The target is a STAS/SEC14 domain-containing protein from an unclassified Maricaulis.

Target sequence: MTYTVAYQSAHRSAELTHHEKVDLQEIHESRKELARVANANSTRGALINILDSEIVAAPVDIIDNVRGLIEELKPGCRLAFVAVPEAQEVISMVVTTVAHGHGAKVMGFADLDEARSWIRGASRPA

Starting minibinder sequence: NEEFERKIERMSEQFLKLVEEQEERLEKGITPDGVRIFIAILEEMIKRYERLMDEYGEESDKALEVIEEFEDKIAEYKEYLQ

Computed backbone of the complex, before any changes:
Amino acid sequence: MTYTVAYQSAHRSAELTHHEKVDLQEIHESRKELARVANANSTRGALINILDSEIVAAPVDIIDNVRGLIEELKPGCRLAFVAVPEAQEVISMVVTTVAHGHGAKVMGFADLDEARSWIRGASRPA
Amino acid sequence: NEEFERKIERMSEQFLKLVEEQEERLEKGITPDGVRIFIAILEEMIKRYERLMDEYGEESDKALEVIEEFEDKIAEYKEYLQ
Repeated sequence: MTYTVAYQSAHRSAELTHHEKVDLQEIHESRKELARVANANSTRGALINILDSEIVAAPVDIIDNVRGLIEELKPGCRLAFVAVPEAQEVISMVVTTVAHGHGAKVMGFADLDEARSWIRGASRPA
Repeated sequence: NEEFERKIERMSEQFLKLVEEQEERLEKGITPDGVRIFIAILEEMIKRYERLMDEYGEESDKALEVIEEFEDKIAEYKEYLQ
């Protein structure tokens, strides 16, 4: 179980990075820490990076986690989800669809730098 | 196109499993908010099929069949919200 949460002042973001196998317990714990760091620093956005991880929880089981994250983040905080295309597409779809359904400003990315730029206020290319 | 058919088959397997699990979860405690989220997920799945078919310039009988099934489910769950 390995994750880090760091405030990235240069990007005005709280960044959660998962490594290796990630189960549902780690997802719940990391969500709480991400929200805490984002709120403590009044960040413009929160970023979840799973590029180097394997999510072993079923996508359906994380819906409540996503709802909880959106409820804890301050209004207007952007949510960026960074995931590997195809290999992590279903989890990315569930996260972004659920977050959007709860009114979050959310977007999925394959590239960490694009996600960081978007959090800073850049428009995402089409 | 062999790559297109592979992507459709993988997508269908994953999406149908998610739909089955989501319906099972809703049976344990159906709520309007849970239904709205499920409809949103079904709609996004349909869009992903459409984007893939557009990307390859091809249609798939399998994708069209699954889309129809998802559209029928959307209609059924929208009745719950009425």

All structures and binding outcomes here are predictions from computer models of the complex, not measurements.

## Variant 1: Ala40

Problem: The starting design is the first baseline. Is predicted binding preserved when alanine 40, in the binder's second helix, is mutated to threonine?

Solution: No, it's reduced. Ala40 only grazes the target's Thr97, while the larger threonine rests against it. However, binder Leu18 loses target Val60, and binder Ile37 trades target Val98 for Ile63. The extra bulk may disturb the fit elsewhere, so the alanine stays.

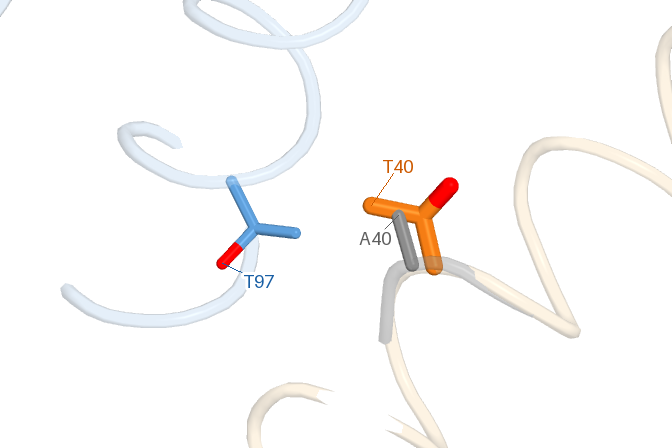
Alanine 40 to threonine beside target Thr97, with the old side chain in gray, the new one in orange and target residues in blue. Only one of the repeated predictions is pictured each time, with dashes for its possible hydrogen bonds; the text counts only contacts that most of the models share.

## Variant 2: Leu18

Problem: How would you describe the predicted impact of leucine 18 to histidine, in the binder's first helix?

Solution: Strongly negative, most likely. Leu18 lies against the target's Val60, and with histidine the binder can no longer be placed reliably. A polar ring is probably a poor partner for this hydrophobic surface. The baseline keeps its leucine.

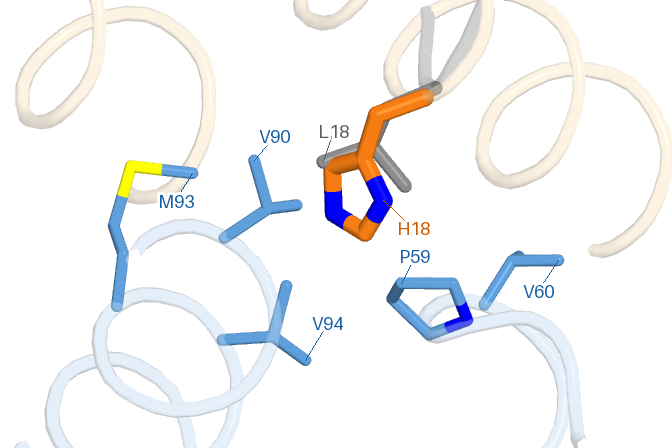
Leucine 18 to histidine, overlaid on the baseline pose, with target Pro59, Val60, Val90, Met93 and Val94.

## Variant 3: Arg25

Problem: In which direction does arginine 25 to valine, farther along the first helix, push predicted binding?

Solution: Sharply downward. Arg25 both leans on the target's Val60 and forms a salt bridge with its Asp64. The variant has no dependable binding position, plausibly because valine has neither the reach nor the charge for this double role. The mutation is dropped.

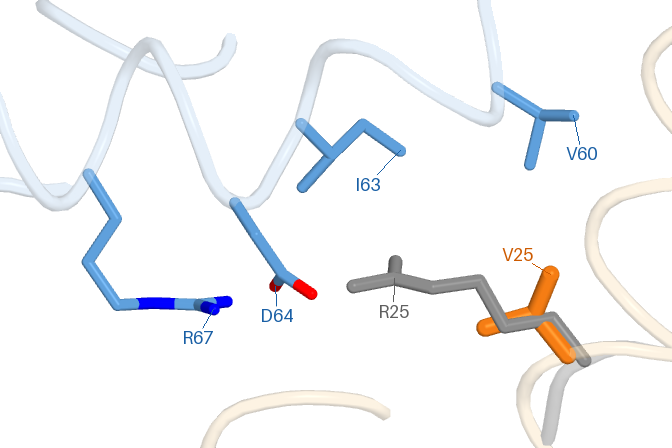
Arginine 25 to valine, overlaid on the baseline pose, with target Val60, Ile63, Asp64 and Arg67.

## Variant 4: Phe15

Problem: Is modeled binding preserved with phenylalanine 15 to valine, also in the first helix?

Solution: No, it's greatly reduced. Phe15 sits against the target's Met93, whose flexible, sulfur-containing side chain pairs well with aromatic rings. With valine, the arrangement of the complex becomes uncertain. Valine is hydrophobic too, but probably too small to fill the space, and Phe15 is retained.

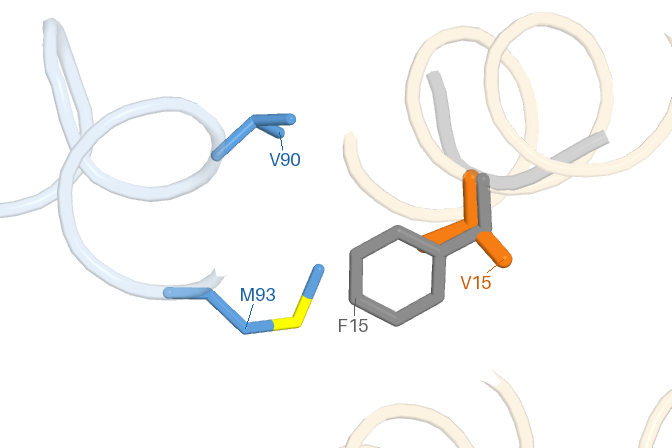
Phenylalanine 15 to valine, overlaid on the baseline pose, with target Val90 and Met93.

## Variant 5: Met11

Problem: What impact would you expect on binding from methionine 11 to arginine, one turn earlier in that helix?

Solution: Positive, most likely. Met11 has no lasting contact with the target, whereas arginine forms a salt bridge with the target's Glu89. Binder Phe15 also gains contact with target Val90. A long, positive side chain seems to put an idle position to work beside an acidic patch. This variant becomes the baseline.

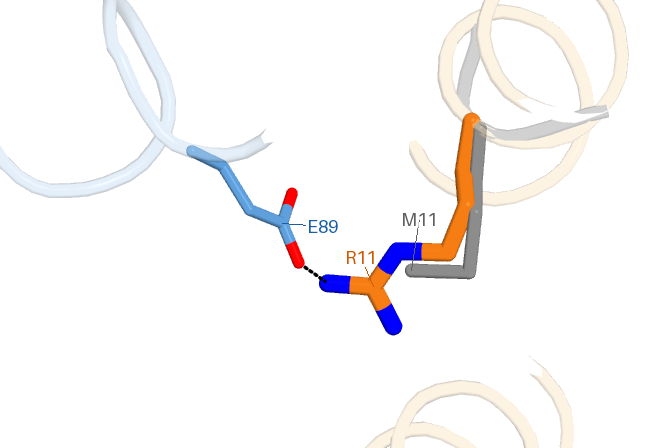
Methionine 11 to arginine, with target Glu89.

## Variant 6: Glu44

Problem: Which way does glutamate 44 to glutamine, in the binder's second helix, move predicted binding?

Solution: Nowhere; it stays about where it is. Glu44 lies against the target's Met93, and glutamine keeps that contact while also touching Thr97. The two side chains are similar in length and shape, which may be what counts in this baseline. The mutation is not carried forward.

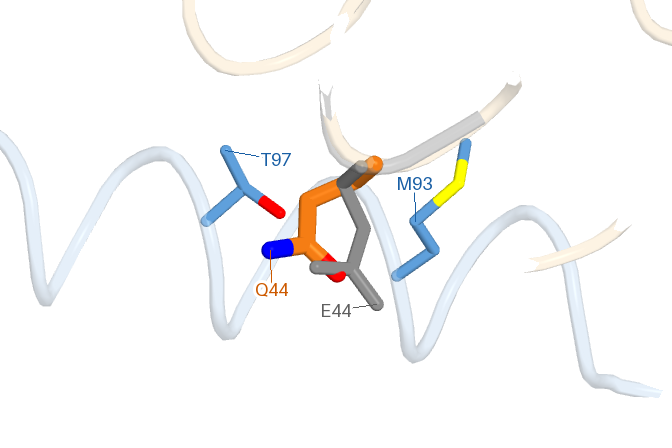
Glutamate 44 to glutamine, with target Met93 and Thr97.

## Variant 7: Ile37

Problem: Does predicted binding hold up with isoleucine 37 to valine, earlier in the second helix?

Solution: No, it falls steeply. Ile37 nestles against the target's Val98, Gly101 and His102, but the shorter valine touches Ile63 instead. Binder Ile41 also loses target Thr97. In this baseline, isoleucine's extra carbon may help keep the second helix seated, and Ile37 stays.

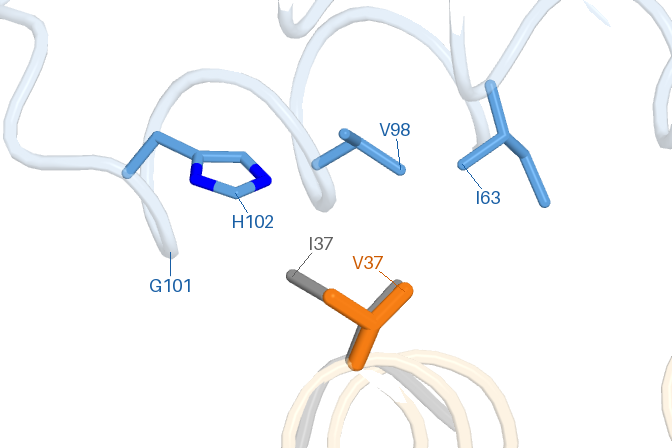
Isoleucine 37 to valine, with target Ile63, Val98, Gly101 and His102.

## Variant 8: Leu18

Problem: How would you describe the predicted effect of leucine 18 to lysine, in the binder's first helix?

Solution: Very negative, most likely. Leu18 now touches both Val60 and Val94 of the target, and the lysine variant finds no convincing placement. Burying a charge between valines is costly, which fits the result with histidine and suggests that this site needs a nonpolar residue. The baseline is unchanged.

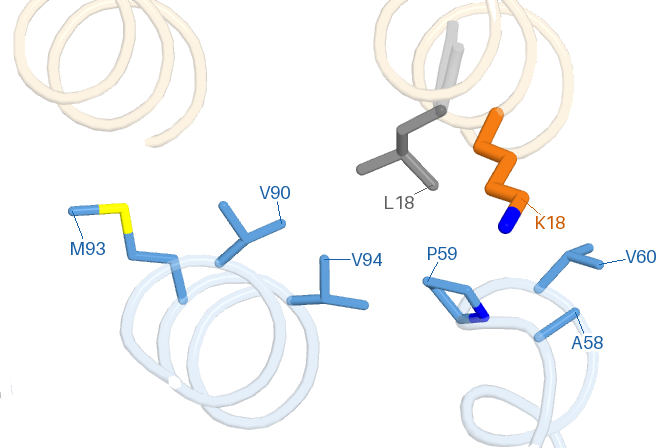
Leucine 18 to lysine, with target Ala58, Pro59, Val60, Val90, Met93 and Val94.

## Variant 9: Arg25

Problem: In which direction does arginine 25 to isoleucine, in the first helix, push computed binding?

Solution: Far downward. Isoleucine could in principle replace arginine's contact with target Val60, but not its salt bridge with Asp64, and the model cannot settle on a bound position. As with valine, a branched hydrophobic side chain appears to be no substitute for a long, charged one. Arg25 remains.

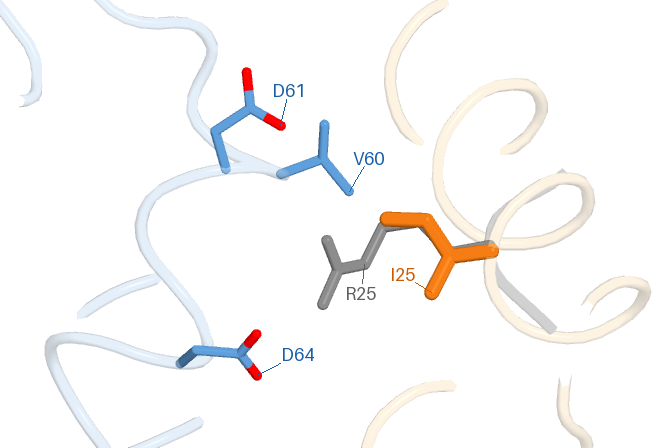
Arginine 25 to isoleucine, overlaid on the baseline pose, with target Val60, Asp61 and Asp64.

## Variant 10: Ile41

Problem: Is predicted binding preserved with isoleucine 41 to leucine, in the binder's second helix?

Solution: Yes, essentially preserved. Ile41 rests on the target's Thr97, and leucine keeps that contact and adds Val94. The position seems to accept either shape at this size and hydrophobicity. The added contact brings no clear gain, so the baseline keeps isoleucine.

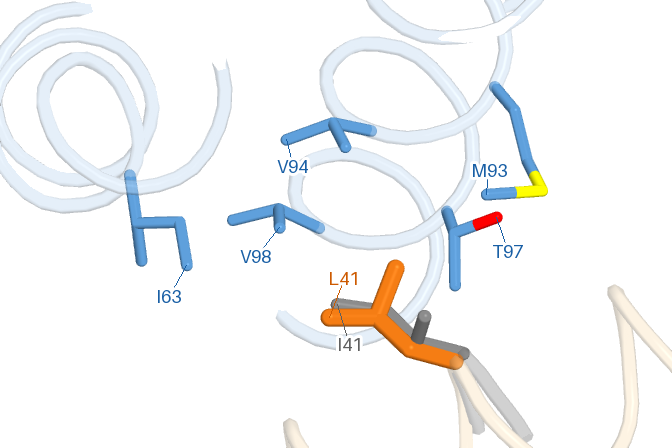
Isoleucine 41 to leucine, with target Ile63, Met93, Val94, Thr97 and Val98.

## Variant 11: Leu18

Problem: What is the expected impact on binding of leucine 18 to phenylalanine, in the first helix?

Solution: Positive, most likely. Phenylalanine keeps leucine's contacts with the target's Val60 and Val94 and extends to Pro59 and Val90. Meanwhile, binder Ile37 shifts from target Val98 to Ile63. The broad ring probably fills the hydrophobic patch between the target's helices more completely, without the polarity of histidine or lysine. Phe18 joins Arg11 in the new baseline.

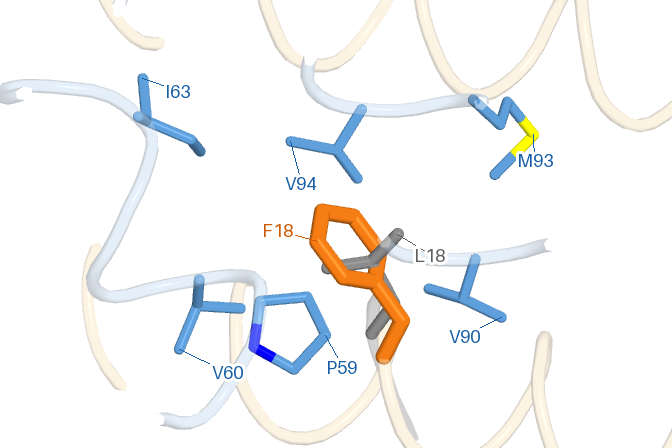
Leucine 18 to phenylalanine, with target Pro59, Val60, Ile63, Val90, Met93 and Val94.

## Variant 12: Glu44

Problem: With Phe18 in place, which way does glutamate 44 to glutamine, in the second helix, push predicted binding?

Solution: Downward. Glutamine still touches the target's Met93, and binder Arg48 gains packing contact with target Glu89. But binder Gln14 loses target Val90, and binder Ile37 loses target Ile63. These scattered changes may contribute, though the contact at position 44 does not explain the decline. A mutation that is neutral in one baseline need not be in another, and Glu44 stays.

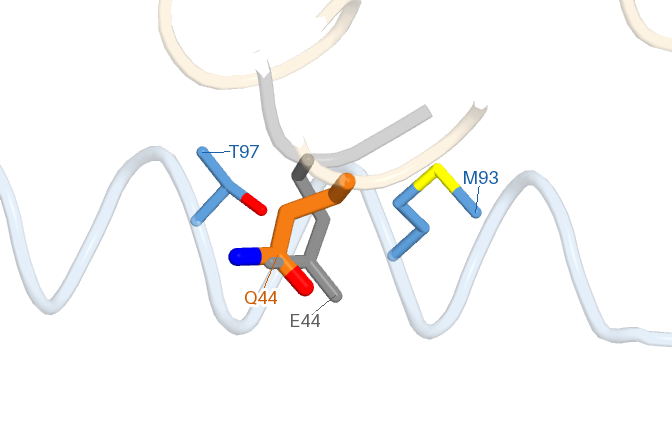
Glutamate 44 to glutamine, with target Met93 and Thr97.

## Variant 13: Lys7

Problem: Is modeled binding preserved with lysine 7 to arginine, near the start of the binder's first helix?

Solution: Yes, essentially preserved. Lys7 forms a salt bridge with Glu86, in a loop of the target. Arginine keeps the bridge and also lies against that glutamate. Either positive side chain appears to serve, and the baseline retains lysine.

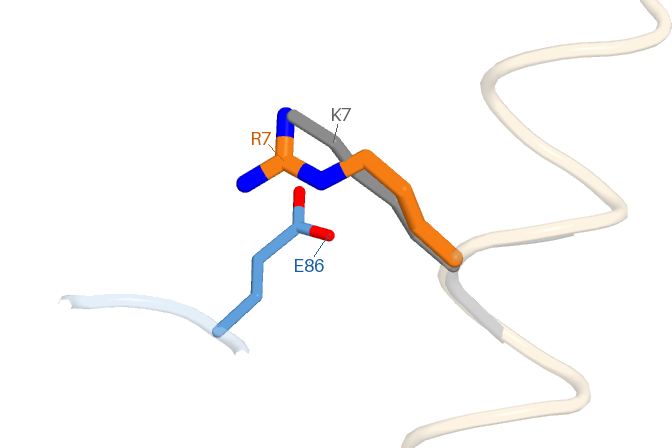
Lysine 7 to arginine, with target Glu86.

## Variant 14: Met45

Problem: How would you describe the predicted impact of methionine 45 to valine, in the second helix?

Solution: Negative, most likely. Both side chains touch the target's Met93. Elsewhere, binder Gln22 gains target Ile63, while binder Ile37 moves from Ile63 to the target's Gly101. The contacts offer no clear explanation, although valine is shorter and less suited to helices than methionine. The mutation is set aside.

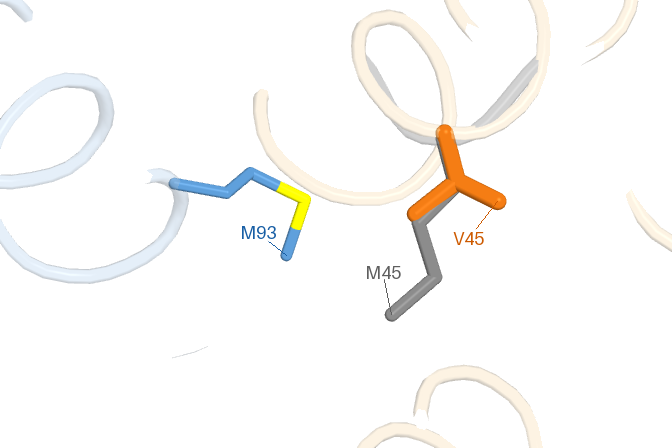
Methionine 45 to valine, with target Met93.

## Variant 15: Glu44

Problem: In which direction does glutamate 44 to aspartate, in the second helix, move predicted binding?

Solution: Steeply downward. Glu44 lies along the target's Met93, but with aspartate the binder's placement becomes unreliable. Aspartate keeps the charge yet fares worse than glutamine, which keeps the length. Reach may therefore matter more than charge here, as may aspartate's weaker preference for helices. Glutamate is kept.

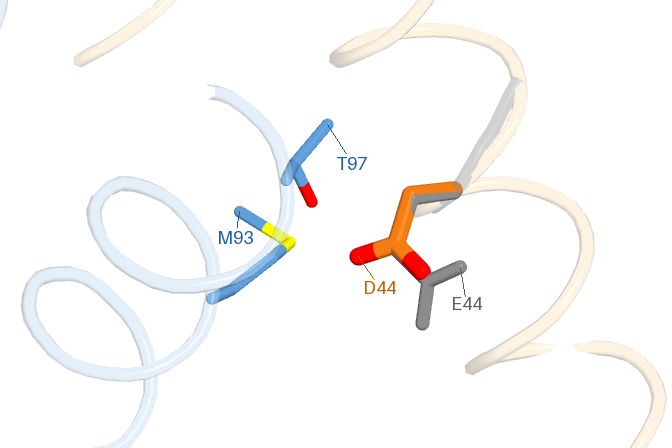
Glutamate 44 to aspartate, overlaid on the baseline pose, with target Met93 and Thr97.

## Variant 16: Glu21

Problem: Does predicted binding hold up with glutamate 21 to glutamine, in the binder's first helix?

Solution: Yes, it is about the same. Both residues rest against the target's Val60, and binder Ile37 swaps target Ile63 for Val98. The contact with Val60 probably relies on the carbon stem that glutamate and glutamine share. The baseline stays as it is.

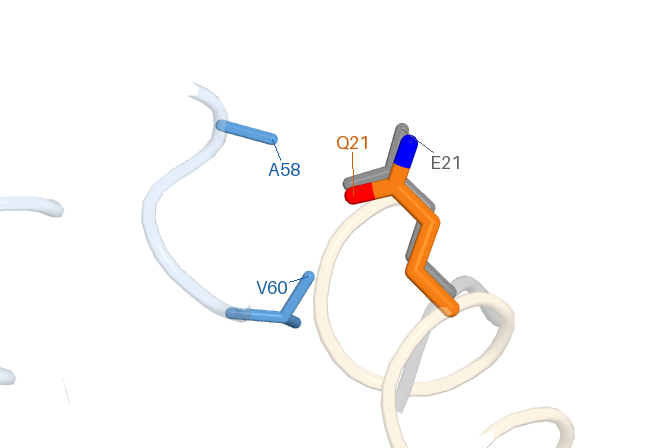
Glutamate 21 to glutamine, with target Ala58 and Val60.

## Variant 17: Ile37

Problem: What impact would you expect on binding from isoleucine 37 to glutamate, in the second helix?

Solution: Negligible, most likely. Ile37 touches the target's Ile63 in this baseline. Glutamate instead forms a salt bridge with target Arg67, a hydrogen bond with His102 and a contact with Val98. These gains may be offset by the lost hydrophobic contact and the cost of drawing a charge out of water. The mutation is not adopted.

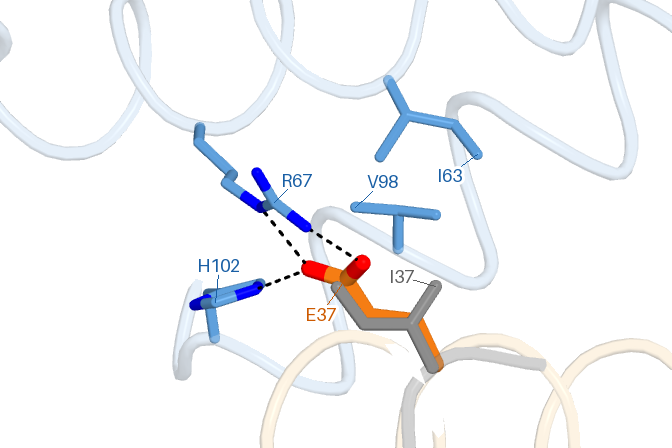
Isoleucine 37 to glutamate, with target Ile63, Arg67, Val98 and His102.

## Variant 18: Ile37

Problem: In the baseline carrying Phe18, which way does isoleucine 37 to valine push predicted binding?

Solution: Nowhere; it essentially stays put. Both side chains touch the target's Ile63. In variant 7, this mutation gives up contacts with target Val98, Gly101 and His102, but here isoleucine has already left those residues, so there is probably less to lose. The baseline keeps Ile37.

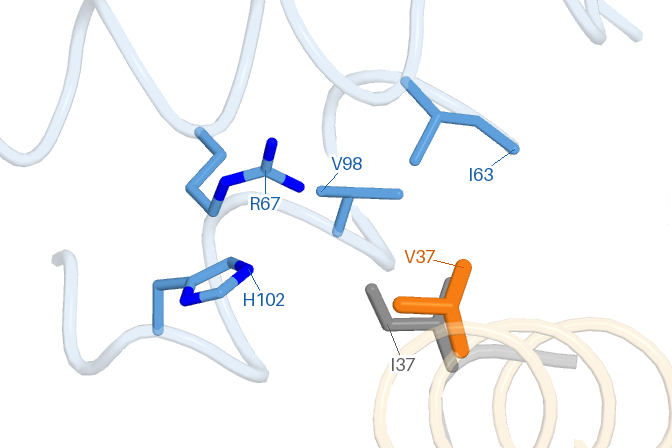
Isoleucine 37 to valine, with target Ile63, Arg67, Val98 and His102.

## What this target wants from a binder

The best design overall is variant 11, which carries methionine 11 to arginine and leucine 18 to phenylalanine. It is predicted to bind far better than the starting design, and its interface is modeled with confidence.

Final sequence: NEEFERKIERRSEQFLKFVEEQEERLEKGITPDGVRIFIAILEEMIKRYERLMDEYGEESDKALEVIEEFEDKIAEYKEYLQ

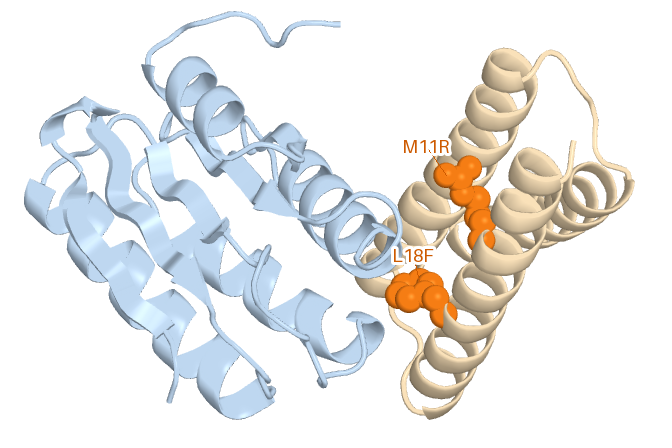
The whole final complex, with the target in pale blue, the binder in pale orange and the side chains that differ from the start as orange spheres.

The predictions favor a hydrophobic center built on large, nonpolar side chains. Binder Phe18 covers the target's Pro59, Val60, Val90 and Val94, while binder Phe15 meets its Glu89, Val90 and Met93. From the second helix, Met45 and the long side chain of Glu44 flank target Met93, and either isoleucine or leucine at position 41 serves against target Thr97.

Around that center, they favor long, positive side chains facing the target's acidic residues. Binder Arg6 and Lys7 pair with target Glu86, and binder Arg11 and Arg48 with target Glu89. Binder Arg25 leans on target Val60 and bridges to an aspartate, Asp64 at the start and Asp61 in the final design.

With Phe18 present, position 7 also accepts arginine, position 21 glutamine, and position 37 valine or glutamate, though none brings a clear predicted gain. The models disfavor polar or charged residues at 18, branched hydrophobic residues at 25, valine at 15 or 45, threonine at 40, and aspartate at 44, where even glutamine is a setback alongside Phe18.